The target is a NADAR domain-containing protein from Alphaproteobacteria.

Target sequence: MAVSTIITEADLPLAASFEGFHPFIKGVFSQWHPTPFAIDGLSFHTAEQWMMFAKARLFADDQQADLILATPDPATQKRLGQRVQNFDQATWDASKINIVYAGNRAKFEQNEGAYRQLKSTSGLMLVEANPRDWIWGAGLAIDDPCLSQPQEWRGVNLLGRILTKVRSDLS

Starting nanobody binder, numbered sequentially along the chain: EVQLVESGGGLVQPGGSLTLSCAASGFISDTDYDAWYRQAPGKKRELVAYINFLGKKVYMKSVKGRFTISRDNAKNSVYLQMNSLRAEDTAVYYCAAIRLISFLRYWGQGTLVTVSS

Backbone model:
């Protein structure tokens, strides 16, 4: 990793700075999309796998970390991450943005097809359309016209904002 | 670039106490957590306790209430206070410092703790 500074929410772009938005639910912007990348000599099939592996390592759960690395299936990766021992919400909240940023930076830096799709969204803020995720997504369904009206979002769109920052940092 | 050195191990009677120290050569204030592990003969290395970057302390069930982890950032040191020691606490104890994003895990050489009558 060339970046030594820990990324926090204060480093993420704000919706107020954008006049247009790019909603997504699947494809290369999804944490579950198969897009292989490497970090420090370890290979990951999806950004979800990296996120769940980093969570397990953060809480010193080496057994879950090994199990997460062994599966290419993102639903299984998520389920294994939910079983990480000694989980502490405050510790996770303090690290999760940096973890997800690091994974997505590696993912888009190492995959030219995905990178071209990310660049094609220049000028727009990416918005994760997920009615059930108010942390990572906007809390709205993909067909909701309010996805272009950030004052109507139910979620804080951390993933969309992280991807928008990755796009800027890779340019 | 970080090197960890454990000390404070030795022979102690059941019910006794020891303090293990782990001194770092290098800067450890940016680690995600510092931990103590142990490995008894013929067994796999197991986590004993850790202290994370927010100061939260976590212990294995078998040592909770008897062991205390602490950190002194001014001395680049991590400690394990072990009280009410039992024969099953006999092991080589290792300290570790973990930086998650770079996957760097630094290990010490270990210090032997023997609990015997």
């Amino acid at each position: 990793m060339a970046v030594s500074t820990i990324i926090t929410e204060a480093d993420l772009p704000l919706a107020a700075s954008f006049e247009g938005f790019h909603p997504f639910i699947k494809g290369v912007f999804s944490q579950w999309h198969p897009t292989p990348f490497a970090i420090d000599g370890l290979s990951f099939h999806t950004a979800e796998q990296w996120m769940m592996f980093a969570k397990a390592r953060l809480f010193a759960d080496d057994q879950q970390a090994d199990l997460i690395l062994a599966t290419p299936d993102p639903a299984t990766q998520k389920r294994l991450g939910q079983r990480v021992q000694n989980f502490d919400q405050a510790t996770w909240d303090a690290s999760k943005i940096n973890i997800v940023y690091a994974g997505n930076r590696a993912k888009f830096e190492q995959n030219e097809g995905a990178y071209r799709q990310l660049k094609s969204t220049s000028g727009l803020m990416l918005v994760e359309a997920n009615p059930r995720d108010w942390i990572w997504g906007a809390g709205l369904a993909i067909d909701d016209p309010c996805l272009s009206q950030p004052q109507e979002w139910r979620g804080v769109n951390l993933l969309g904002r992280i991807l928008t920052k990755v796009r800027s940092d890779l340019s | 670039e970080v090197q960890l050195v454990e000390s404070g191990g030795g022979l102690v009677q059941p019910g006794g106490s020891l303090t293990l120290s782990c001194a770092a050569s290098g800067f450890i204030s940016d680690t995600d957590y510092d931990a103590w592990y142990r490995q008894a003969p013929g067994k796999k290395r197991e986590l004993v306790a850790y202290i994370n970057f927010l100061g939260k302390k976590v212990y294995m069930k078998s040592v909770k209430g008897r062991f205390t982890i602490s950190r002194d950032n001014a001395k680049n040191s991590v400690y394990l206070q072990m009280n009410s020691l039992r024969a099953e606490d006999t092991a080589v104890y290792y300290c570790a410092a973990i930086r998650l994003i770079s996957f760097l895990r630094y290990w010490g050489q270990g210090t032997l703790v023997t609990v015997s009558s």

Every structure and outcome here is a computer prediction, unconfirmed by experiment.

Is the Asn52Thr variant predicted to improve on the starting design?

Result: No, a large step backward. Asn52, in the binder's CDR2 loop, hydrogen-bonds to target Thr91. The shorter, branched threonine may fail to reach that partner, though the variant has no reliable pose to show this. The start remains the running best.

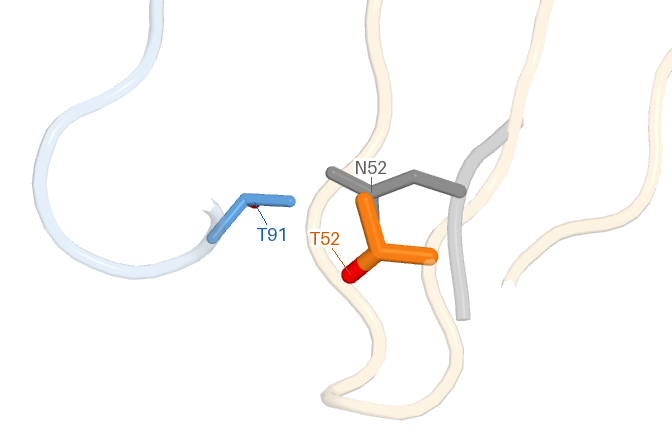
Asn52Thr beside target Thr91, with the old side chain gray, the new one orange and the target's residues blue. These views use one predicted model apiece and draw its polar contacts as dashes; the discussion ignores those that don't recur across predictions.

Evaluate Arg105Ala: is the predicted binder better, worse or equivalent?

Result: A far worse binder. Arg105 in CDR3 forms a salt bridge with target Asp62, while lying near the like charge of target Arg57. The variant cannot be placed confidently, but alanine presumably gives up the bridge and offers no attraction in return.

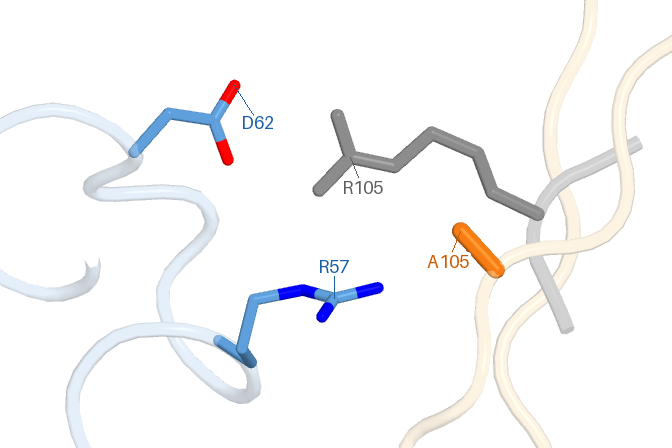
Arg105Ala with target Arg57 and Asp62.

If the Tyr50Met variant were made, would it be expected to lose grip on the target?

Result: Yes, its predicted grip loosens. Tyr50 in CDR2 rests against target Phe59 and Ala60. Methionine's contacts are uncertain; a flexible chain may cover this nonpolar patch less well than a flat ring.

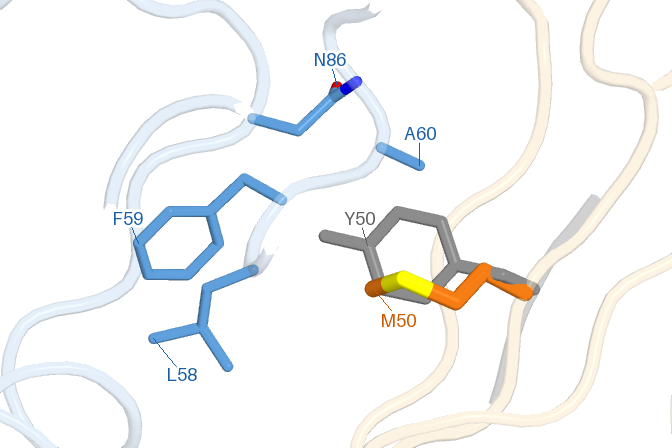
Tyr50Met with target Leu58, Phe59, Ala60 and Asn86.

Do Tyr33Trp and Phe53Tyr together weaken predicted binding?

Result: Yes, greatly. Tyr33 in CDR1 hydrogen-bonds to the backbone of target Arg57 and lies against Leu58 and Ala60, while Phe53 in CDR2 meets target Thr91 and Ala94. The larger ring or the added hydroxyl may fit poorly, but no dependable pose emerges, and neither replacement can be blamed alone.

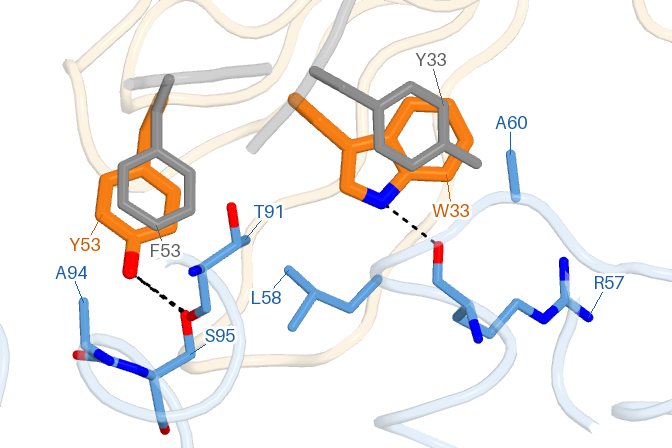
Tyr33Trp and Phe53Tyr with target Arg57, Leu58, Ala60, Thr91, Ala94 and Ser95.

Is the Lys56Asn variant predicted to bind less or more avidly than the running best?

Result: Less avidly. Lys56 in CDR2 lies against target Asp88 and forms a salt bridge with it. Short, neutral asparagine cannot supply that charge pairing, a likely reason for the decline, although its placement is unresolved.

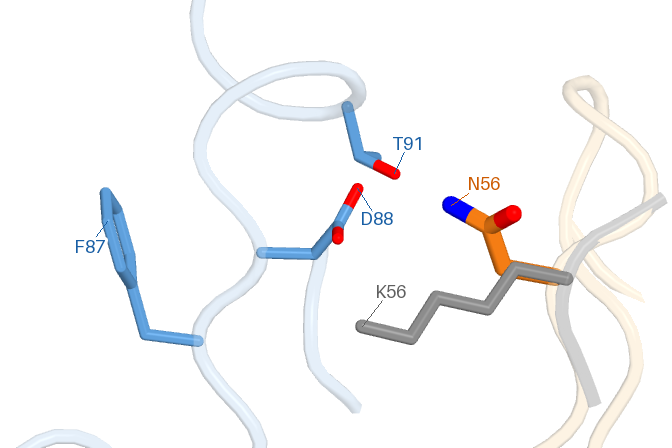
Lys56Asn laid onto the earlier design's pose, with target Phe87, Asp88 and Thr91.

Weaker or stronger in prediction: the binder with Phe53Asn?

Result: Much weaker. The binder's Phe53 ring covers Thr91 and Ala94 on a target helix. The new contacts are unclear, but a small polar amide is probably a poor substitute for that broad nonpolar face.

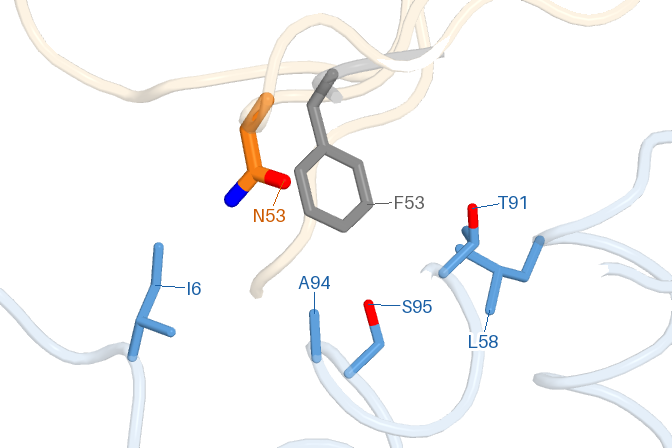
Phe53Asn with target Ile6, Leu58, Thr91, Ala94 and Ser95.

Is the Ser102Lys variant predicted to improve on the running best?

Result: No, a large step backward. Ser102 in CDR3 only grazes target Asp40. Lysine might seem a natural partner for that acid, yet the variant finds no convincing pose, perhaps because the site has little room for a long side chain.

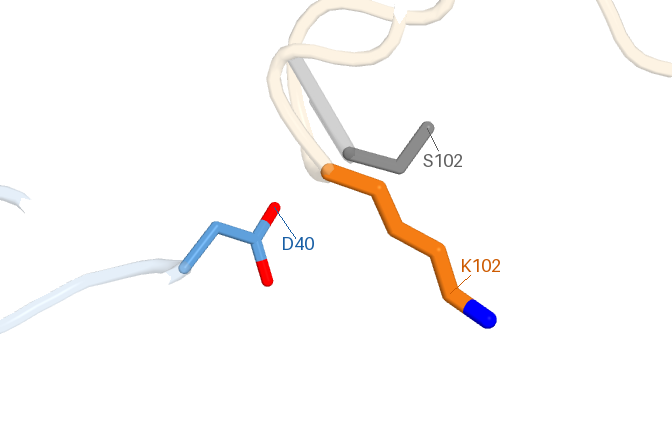
Ser102Lys with target Asp40.

Evaluate Leu104Arg with Arg105Asp: is the predicted binder better, worse or equivalent?

Result: A better binder. In CDR3, Asp105 gives up arginine's salt bridge to target Asp62 and forms one with target Arg57, plausibly turning a repulsion into an attraction. Position 104 has no consistent target contact before or after. Binder Asp30 gains contact with target Ser4 and binder Ile101 with target Trp50, while binder Phe103 leaves target Phe44. This variant cannot divide the credit between the replacements, and both enter the running best.

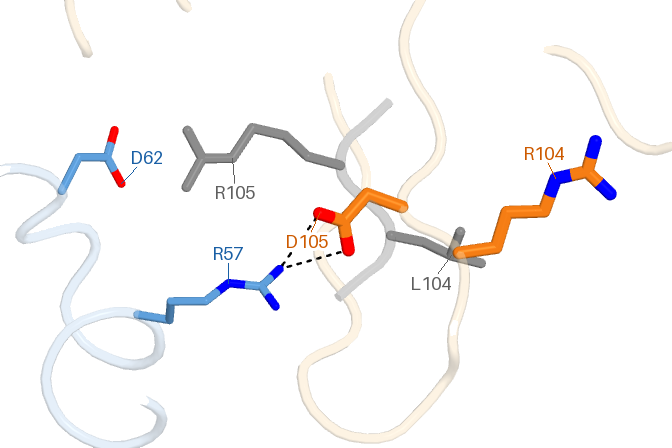
Leu104Arg and Arg105Asp with target Arg57 and Asp62.

If the Arg99Glu variant were made, would it be expected to lose grip?

Result: Yes, its predicted grip loosens. Arg99 in CDR3 just brushes target Arg57, and glutamate's position cannot be established. The contacts do not explain the loss, but adding another acid in this region is evidently no sure gain.

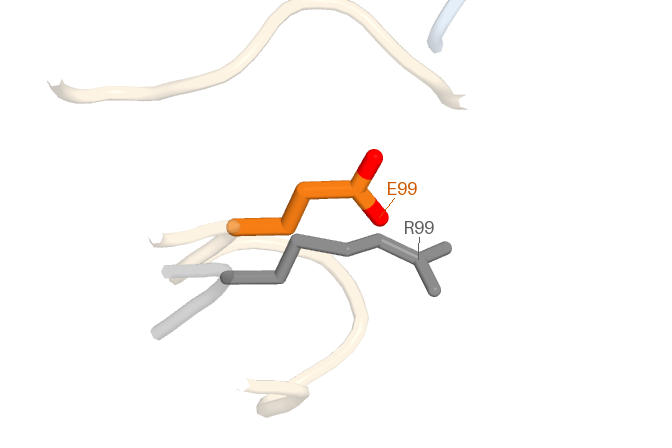
Arg99Glu, with no target residue close enough to draw.

Does Leu100Pro weaken predicted binding?

Result: Yes, it does. Leu100 in CDR3 touches target Arg57 and Ile99, whereas proline keeps only Arg57. Elsewhere the binder loses packing from Asp30, Tyr50 and Ile101 to target Ser4, Phe59 and Trp50, respectively, and gains contacts with target Ile6 and Asn98. Proline's short reach and rigid backbone may seat the loop less well.

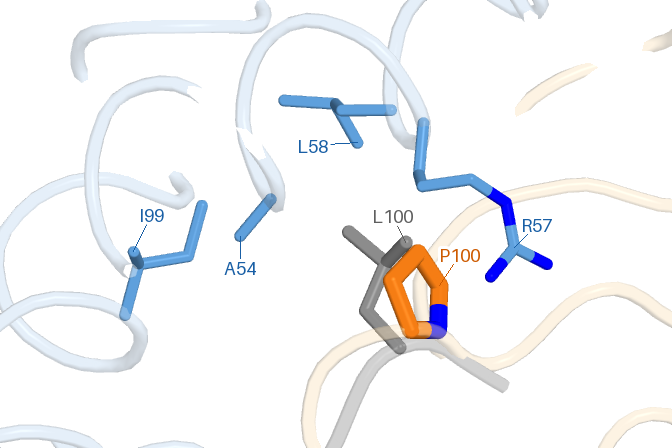
Leu100Pro with target Ala54, Arg57, Leu58 and Ile99.

Is the Phe103Trp variant predicted to bind less or more avidly than the running best?

Result: About equally avidly. Either CDR3 residue sits against target Asp40, though tryptophan lacks the backbone hydrogen bond that phenylalanine makes to it. The site seems to tolerate a larger aromatic ring without benefiting, and Phe103 stays.

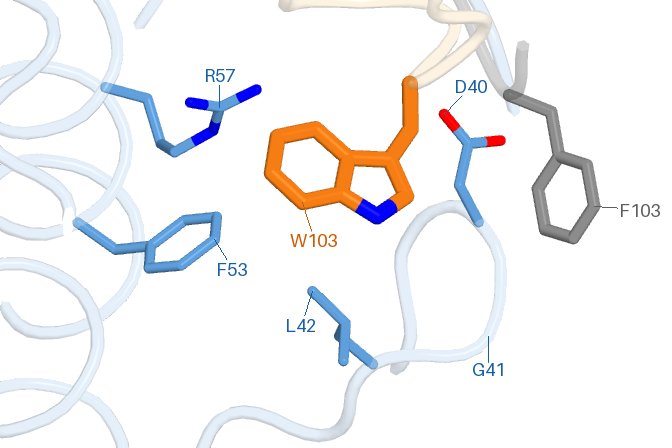
Phe103Trp with target Asp40, Gly41, Leu42, Phe53 and Arg57.

Weaker or stronger in prediction: the binder with Thr31Ile?

Result: Stronger. Neither residue at this CDR1 position makes a lasting target contact, and binder Tyr50 loses touch with target Phe59, so the contacts leave the gain unexplained. Ile31 joins the running best.

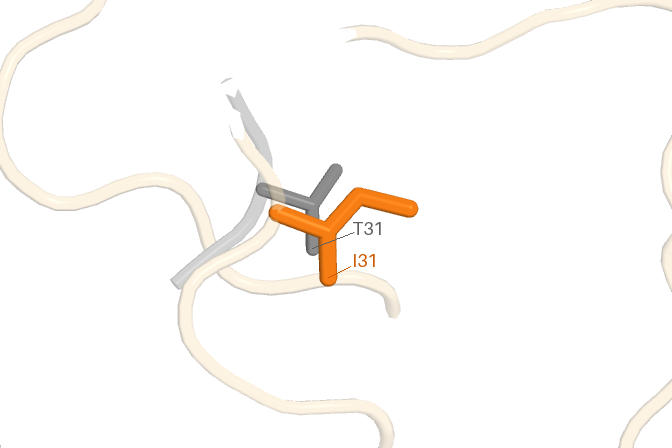
Thr31Ile, with no target residue close enough to draw.

Is the Asp105Arg variant predicted to improve on the running best?

Result: No, a large step backward. Arginine recovers the bridge to target Asp62 but replaces the one to target Arg57 with a like-charge encounter. The pose shifts: binder Leu100 leaves target Arg57, binder Ile101 trades target Ile99 for Ser4, and binder Phe103 gains target Trp50 and Ala54. Because binder Arg104 is unchanged, this variant isolates the value of Asp105, which is retained.

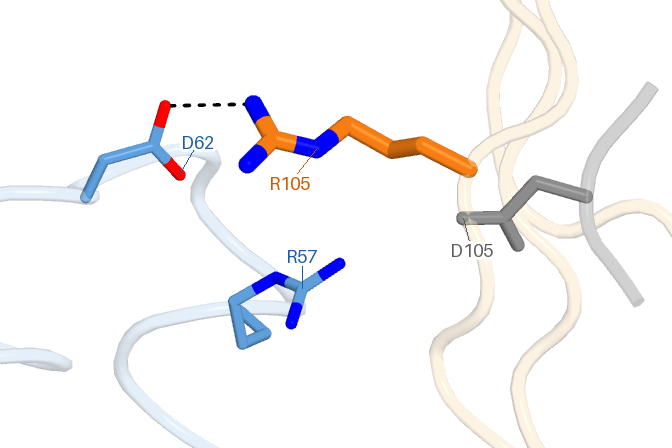
Asp105Arg with target Arg57 and Asp62.

Evaluate Leu100Lys: is the predicted binder better, worse or equivalent?

Result: A better binder. Leucine lies against target Ala54, Arg57 and Ile99, whereas lysine, in a shifted pose, meets target Ile6. Binder Arg99 and Ser102 gain backbone hydrogen bonds to target Arg57, and Ser102 also bonds to target Asp40. Lysine forms no salt bridge, so the benefit may come from reseating CDR3. Lys100 is carried forward.

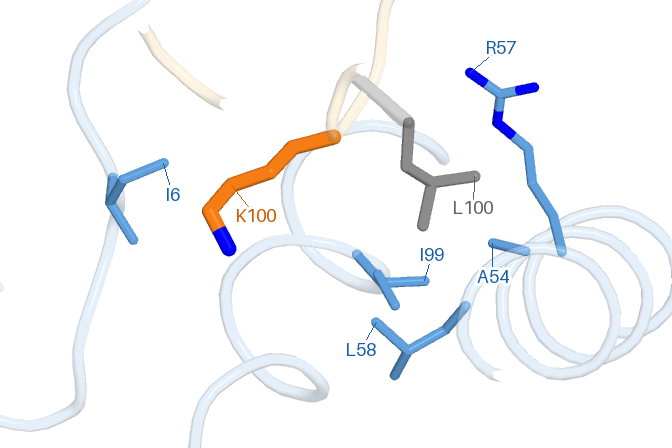
Leu100Lys with target Ile6, Ala54, Arg57, Leu58 and Ile99.

If the Ser102Ala variant were made, would it be expected to lose grip?

Result: Yes, its predicted grip loosens sharply. Binder Ser102 now hydrogen-bonds to target Asp40 and, through the backbone, to Arg57; alanine merely skims Asp40. Neighboring Phe103 also loses its backbone bond to target Asp40 and its contact with Leu42. The serine hydroxyl probably helps hold this stretch of loop in place.

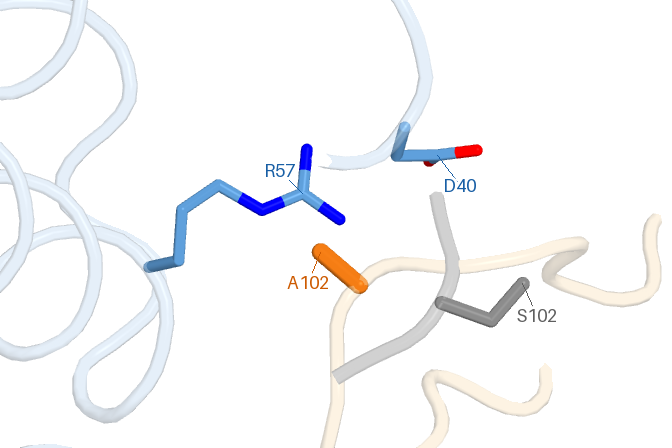
Ser102Ala with target Asp40 and Arg57.

Does Asp30Asn weaken predicted binding?

Result: No, modelled binding looks about the same. Asp30 in CDR1 lightly touches target Ser4 and Ile6, and asparagine only Ile6, suggesting that the charge matters little. Binder Ser102 loses its backbone bond to target Arg57, and binder Phe103 its backbone bond and packing with target Asp40, so those contacts may be dispensable. Asp30 stays.

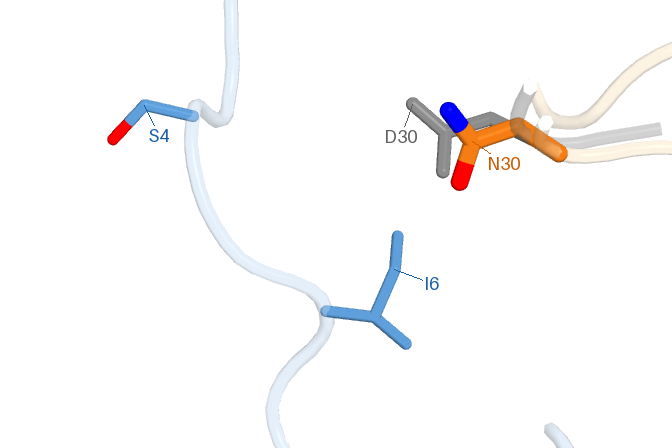
Asp30Asn with target Ser4 and Ile6.

Is the variant with Asp32Glu and Ser102Leu predicted to bind less or more avidly than the running best?

Result: Less avidly. Glu32 in CDR1 keeps aspartate's contact with target Leu58 and adds a hydrogen bond to Ser95. Binder Leu102 loses serine's hydrogen bonds and only grazes target Ser4, Ile39, Asp40 and Ala102, while binder Phe103 exchanges target Asp40 and Leu42 for Ser4 and Ile6. A cost from losing serine would fit the other variants at 102, but the replacements are not separated here, and neither is kept.

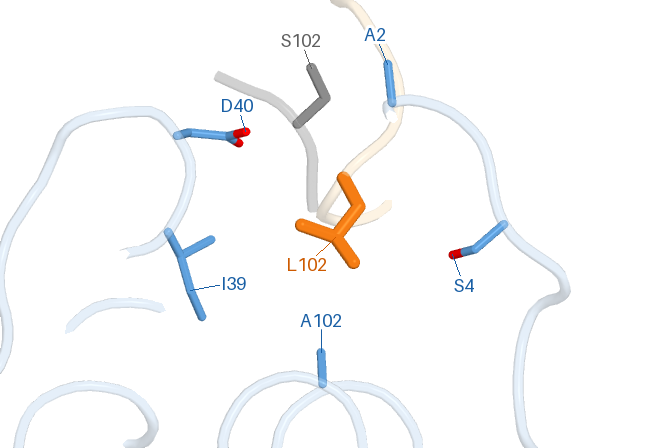
Ser102Leu with target Ala2, Ser4, Ile39, Asp40 and Ala102.

The overall best design carries Thr31Ile, Leu100Lys, Leu104Arg and Arg105Asp. It is predicted to bind far better than the start, with moderate confidence in its modelled interface.

Final sequence: EVQLVESGGGLVQPGGSLTLSCAASGFISDIDYDAWYRQAPGKKRELVAYINFLGKKVYMKSVKGRFTISRDNAKNSVYLQMNSLRAEDTAVYYCAAIRKISFRDYWGQGTLVTVSS

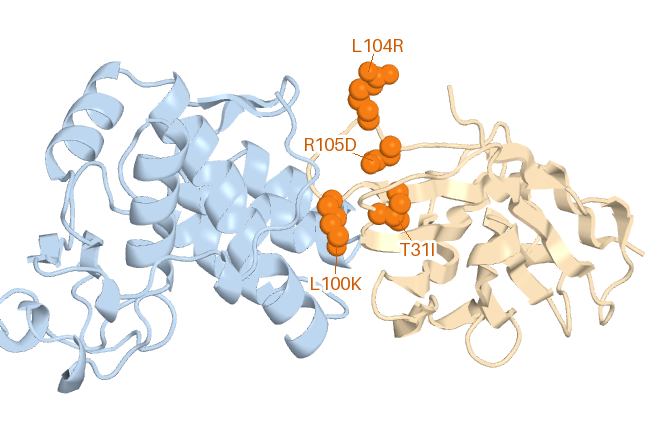
The whole final complex, with the target pale blue, the binder pale orange and side chains that differ from the start as orange spheres.

Against this target, the predictions favor a CDR3 that engages target Arg57 and Asp40. That means an acid at binder position 105 to pair with Arg57, and a small hydrogen-bonding serine at 102 for Asp40. Lysine does better than leucine or proline at 100. Binder Ile101 and Phe103 supply nonpolar contact around target Trp50, with tryptophan tolerated at 103. Isoleucine is preferred to threonine at 31 for unclear reasons, and the contribution of Arg104 is unknown.

In CDR2, the predictions favor aromatic rings at 50 and 53, asparagine at 52 for target Thr91, and lysine at 56 for target Asp88. They disfavor arginine or alanine at binder position 105, a long or hydroxyl-free side chain at 102, proline at 100, glutamate at 99, and the combination of Trp33 with Tyr53.